# A helical minibinder against a tail fiber assembly protein

A tyrosine in a surface loop marked the binding site on the tail fiber assembly protein of the Enterobacter cloacae complex, the target of an 81-residue minibinder. All structures and binding effects were predicted by computation, and none was measured.

Target sequence: MTRFQPDTLKICFDDKGVIRSYHADASRLYPLNLSVTEVNTADVPDGLNIYGEWMWNGEKIIPREFTRQEKIDQAEAHRSELIAAAGEKIAPLQDASDLGIATKMEADQLMAWKSYRVKLNRLVFTNEQEISWPSPPET

Starting binder: SILEKIKRYLKLSPKSRKKKFKKLKKEIKKVIDAIVKEDDEDAILAKENALATVIRILKEIGKKDPEKAIRQIAEVLRRAQ

In the starting model, that tyrosine, target Tyr30, lay against binder Asn49, Ala50 and Thr53 from helix 3 and Val76 and Arg79 from helix 4. Helix 3 also reached a neighboring target strand, from Ser21 to His23. Each design was made from the best sequence so far, the current lead, and compared with it.

## Helix 3 and the target backbone

The N49G mutation in helix 3 sharply decreased predicted affinity. Binder Asn49 had packed against target Ser21 and Tyr30 and hydrogen-bonded to the backbone of target Tyr22 and Arg28. With glycine, the binder could not be placed reliably, perhaps because this link between strand and loop was gone.

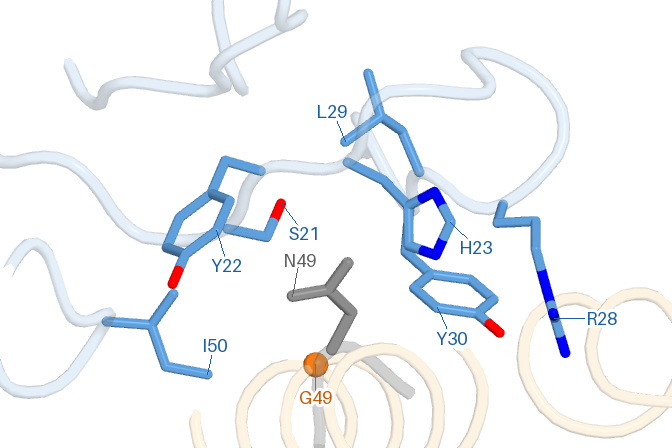
N49G near target Ser21, Tyr22, Arg28 and Tyr30, with the old side chain in gray, the new residue in orange and the target in blue. Throughout, dashed lines are the polar contacts of just the one model drawn; a bond that most other predictions lack is treated as absent in the text.

Combining R56D in helix 3 with A80E in helix 4 was strongly disfavored by the calculation. Binder Arg56 had hydrogen-bonded to the backbone of target Leu32 and rested on Leu34, whereas binder Ala80 only grazed target Tyr30. No dependable binding mode emerged. Aspartate cannot replace arginine as a hydrogen-bond donor, but either mutation could have been responsible.

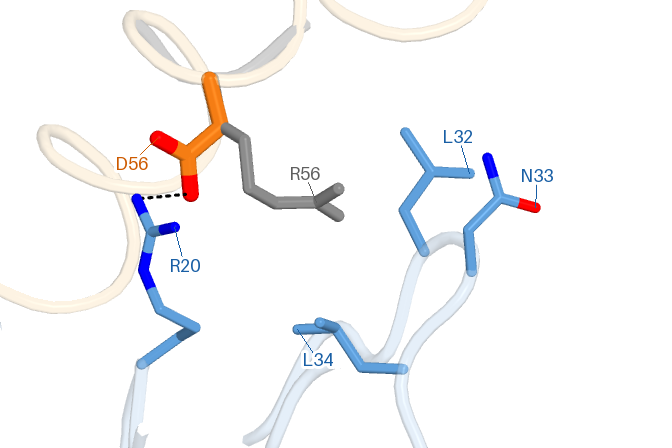
R56D beside target Arg20, Leu32, Asn33 and Leu34.

## The surface of helix 2

With K22Y in helix 2, predicted affinity increased. Binder Lys22 had made no lasting contact, but the tyrosine lay against Glu81, Ala84 and Ala85 on a target helix, and binder Lys26 gained a salt bridge to target Glu88. The small alanines probably left room for a broad ring to bury surface. This design became the current lead.

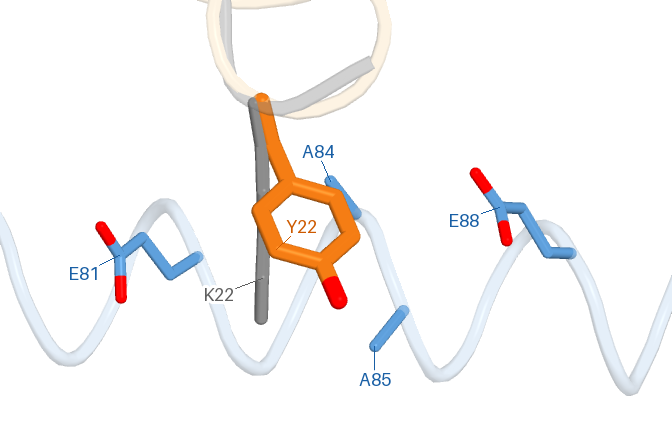
K22Y beside target Glu81, Ala84, Ala85 and Glu88, with the old binder superimposed on the new pose.

## Around target Tyr30 and Leu32

R56Y lowered predicted affinity. The tyrosine touched target Asp14, Arg20 and Leu34 but lacked arginine's hydrogen bond to the Leu32 backbone. Binder Thr53 also lost its bond to the target Tyr30 backbone. New contacts from binder Gln72 to target Asn33 and binder Glu75 to target Leu32 apparently did not compensate.

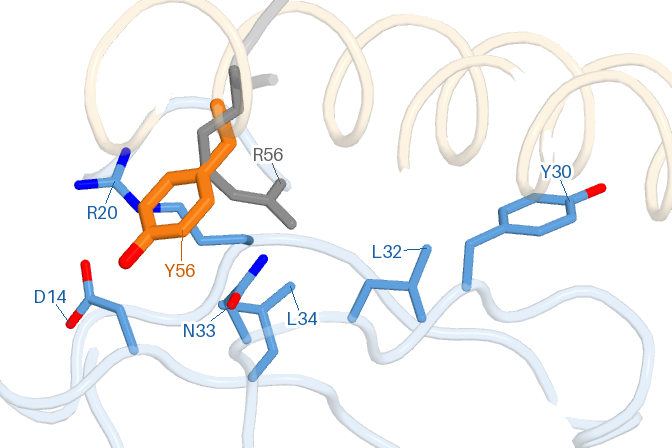
R56Y among target Asp14, Arg20, Leu32 and Leu34.

E75Q, in helix 4, left predicted affinity about the same and was not kept. Glutamate had no stable partner, and glutamine merely brushed target Leu32. The hydrogen bond from binder Thr53 disappeared here too, suggesting that its loss alone cost little.

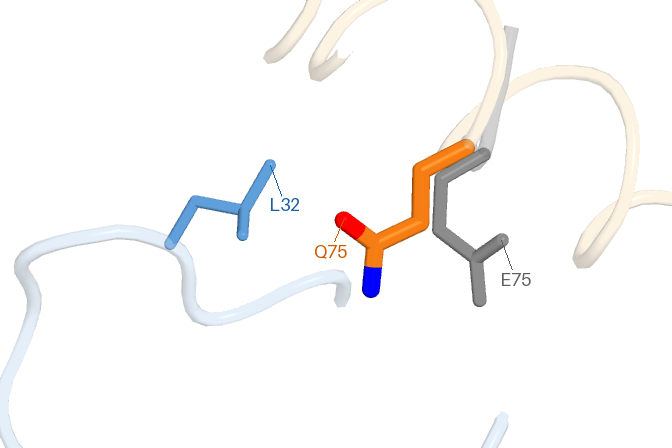
E75Q next to target Leu32.

Together, R56Y and E75Q caused a large decrease in predicted affinity. Binder Gln75 packed against target Leu32 and binder Gln72 bonded to target Asn33, but positions 53 and 56 lost their bonds to the target backbone, and binder Ala80 lost contact with target Tyr30. These changes did not clearly explain why the pair fared worse than R56Y alone.

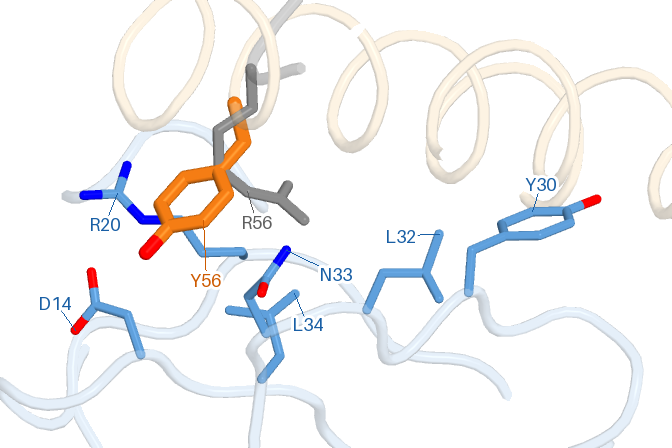
R56Y with target Asp14, Arg20, Tyr30, Leu32 and Leu34.

The calculation was essentially indifferent to R79K in helix 4, and arginine was retained. Both side chains lay against target Tyr30, so either long, positively charged residue seemed to suit the aromatic ring.

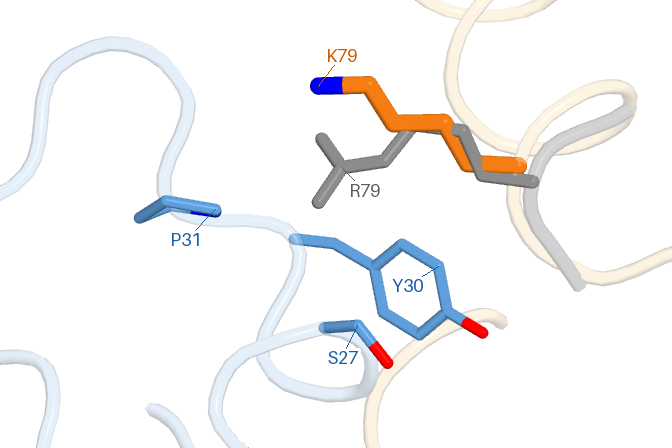
R79K near target Ser27, Tyr30 and Pro31.

Predicted affinity fell steeply with T53L in helix 3. Threonine had both touched target Tyr30 and hydrogen-bonded to its backbone, while leucine offered only packing, against Tyr30 and Leu32. Since E75Q had shed the same bond without penalty, leucine's bulk so close to the loop probably contributed.

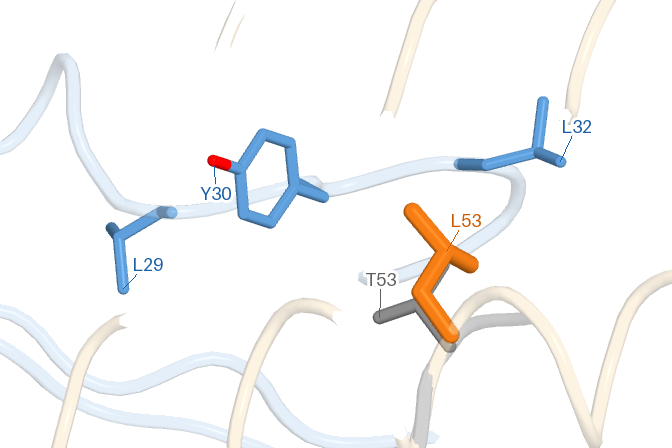
T53L facing target Leu29, Tyr30 and Leu32.

## The target helix and loop

The pair K23F and T53S was favored by the calculation. In helix 2, binder Lys23 had lacked a steady partner, whereas phenylalanine packed against target Ala84 and Glu88. Binder Tyr22 gained packing and a hydrogen bond with target Glu88, and binder Lys18 reached target Ser80. Binder Ser53 kept the bond to the target Tyr30 backbone but gave up threonine's packing. The broader helical contact was a plausible cause, although neither mutation was tested alone. Both were carried into the current lead.

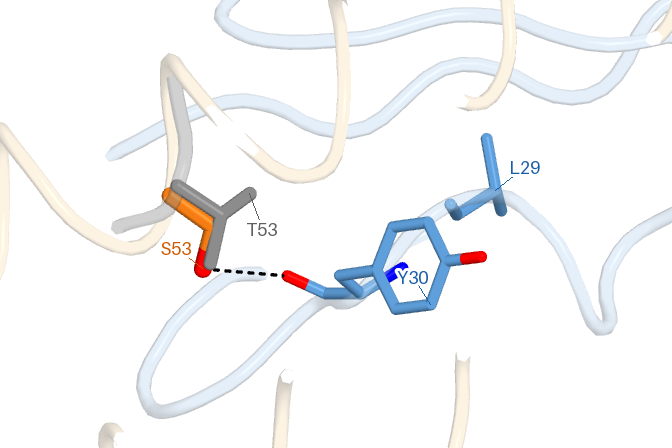
T53S beside target Leu29 and Tyr30.

Restoring two lysines through Y22K and F23K decreased predicted affinity. Neither lysine replaced the rings' contacts with the target helix. Binder Lys18 also left target Ser80, and binder Lys25 and Lys26 lost their salt bridges to target Glu81 and Glu88, respectively. The aromatic pair thus appeared to hold helix 2 where its charged residues could engage.

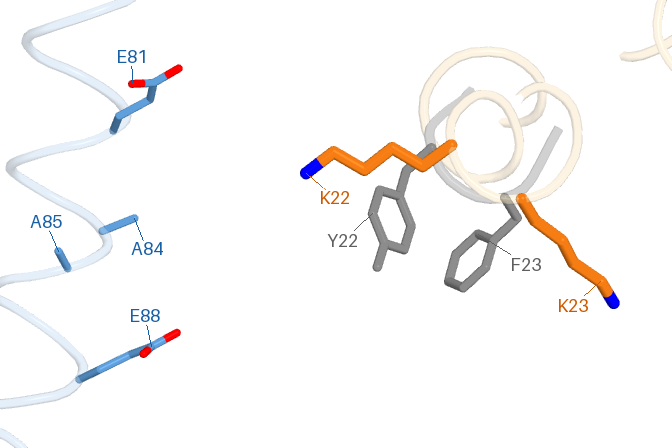
Y22K and F23K opposite target Glu81, Ala84, Ala85 and Glu88.

## Helices 3 and 4 along the loop

E75Q with V76I made no appreciable difference to predicted affinity, and neither was adopted. Binder Gln75 added a contact with target Leu32, while isoleucine covered target Tyr30 and Leu32 as valine had. Extra packing here seemed to offer little.

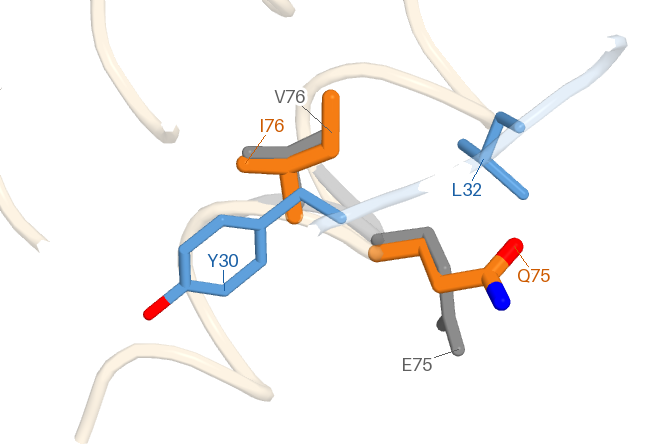
V76I and E75Q against target Tyr30 and Leu32.

Repeated on the current lead, R56Y and E75Q were disfavored by the calculation. Binder Tyr56 again traded the bond to the target Leu32 backbone for packing against Asp14 and Arg20. Binder Gln75 touched target Leu32 and binder Arg79 gained a bond to the target Leu29 backbone, apparently without offsetting that exchange.

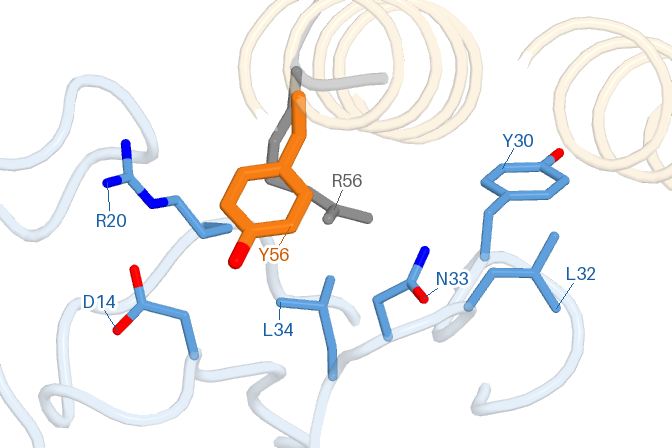
R56Y surrounded by target Asp14, Arg20, Leu32, Asn33 and Leu34.

Pairing R56Y with R79K also reduced predicted affinity. Binder Lys79 stayed against target Tyr30 and added a hydrogen bond to the Leu29 backbone, while binder Tyr56 lacked the bond to target Leu32. The earlier single mutations pointed to R56Y as the likelier cause.

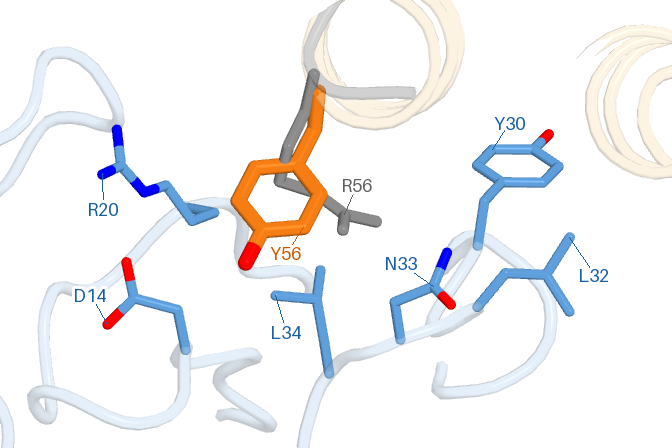
R56Y near target Asp14, Arg20, Tyr30 and Leu34.

V76I alone was neutral in the calculation and was not carried forward. Both valine and isoleucine contacted target Tyr30 and Leu32, suggesting that this hydrophobic patch accommodated an extra carbon without benefiting from it.

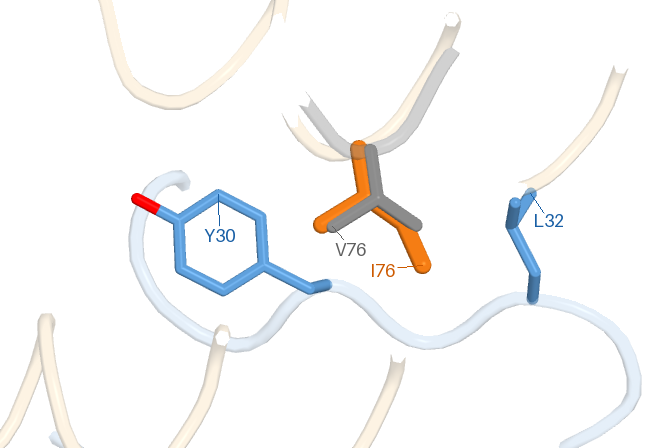
V76I alongside target Tyr30 and Leu32.

When E4D in helix 1 accompanied R56Y, predicted affinity decreased. Neither acidic residue at binder position 4 engaged the target. Binder Tyr56 once more packed without the backbone bond, the probable source of the penalty, and binder Lys18 lost its contact with target Ser80.

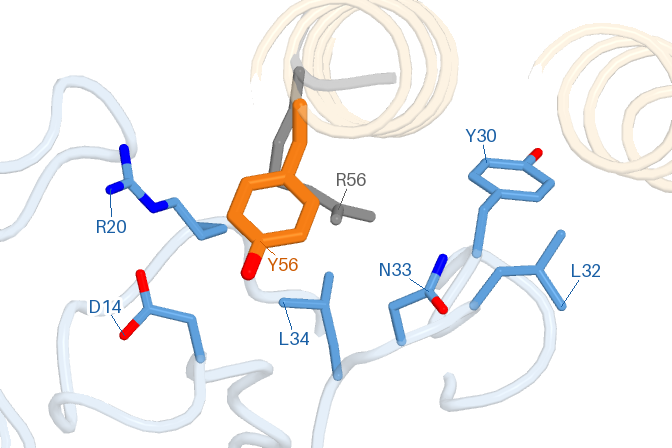
R56Y adjoining target Asp14, Arg20, Leu32 and Leu34.

## Between strand and loop

The calculation strongly disfavored N49F. Phenylalanine still packed against target Ser21 and Tyr30 but could not hydrogen-bond to the backbone of target Tyr22 and Arg28, and binder Asp42 and Leu45 lost contact with target His23. Because glycine had also fared badly, the position appeared to need a compact polar side chain.

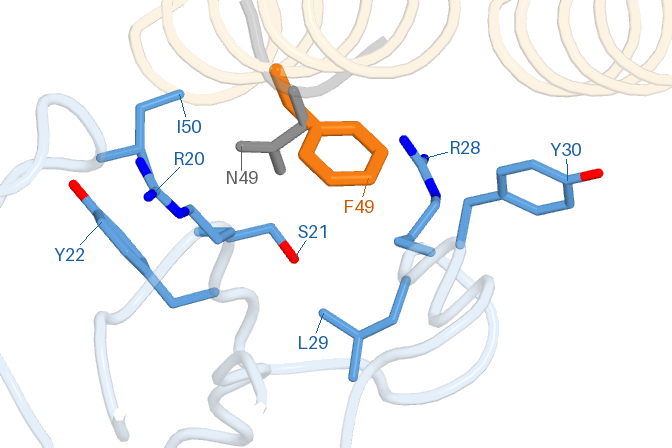
N49F amid target Ser21, Tyr22, Arg28 and Tyr30.

## The assembled interface

The best design carried K22Y, K23F and T53S. Its interface was modelled with confidence, and its predicted affinity was far higher than that of the starting binder.

Final binder: SILEKIKRYLKLSPKSRKKKFYFLKKEIKKVIDAIVKEDDEDAILAKENALASVIRILKEIGKKDPEKAIRQIAEVLRRAQ

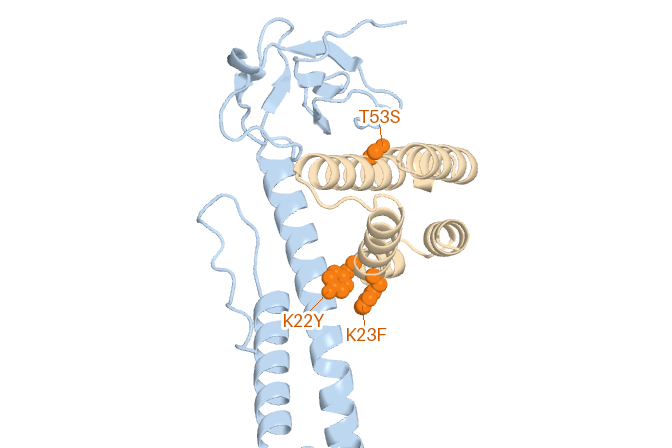
The final complex, with the target in pale blue, the binder in pale orange and the side chains changed by K22Y, K23F and T53S as orange spheres.

Along the target's strand and loop, the predictions favored binder side chains that hydrogen-bond to exposed backbone: asparagine at 49, a small hydroxyl residue at 53 and arginine at 56. They argued against replacing these with bulky hydrophobic or aromatic residues, even where packing was gained, and against removing the side chain at 49.

Against the target helix, the predictions favored aromatic residues at binder positions 22 and 23, covering target Ala84 and its neighbors, with binder Lys25 and Lys26 pairing with the flanking glutamates. Lysines in place of those rings were disfavored. Helix 4 completed the packing around target Tyr30 and Leu32, where conservative mutations at binder positions 75, 76 and 79 were tolerated but brought no predicted gain.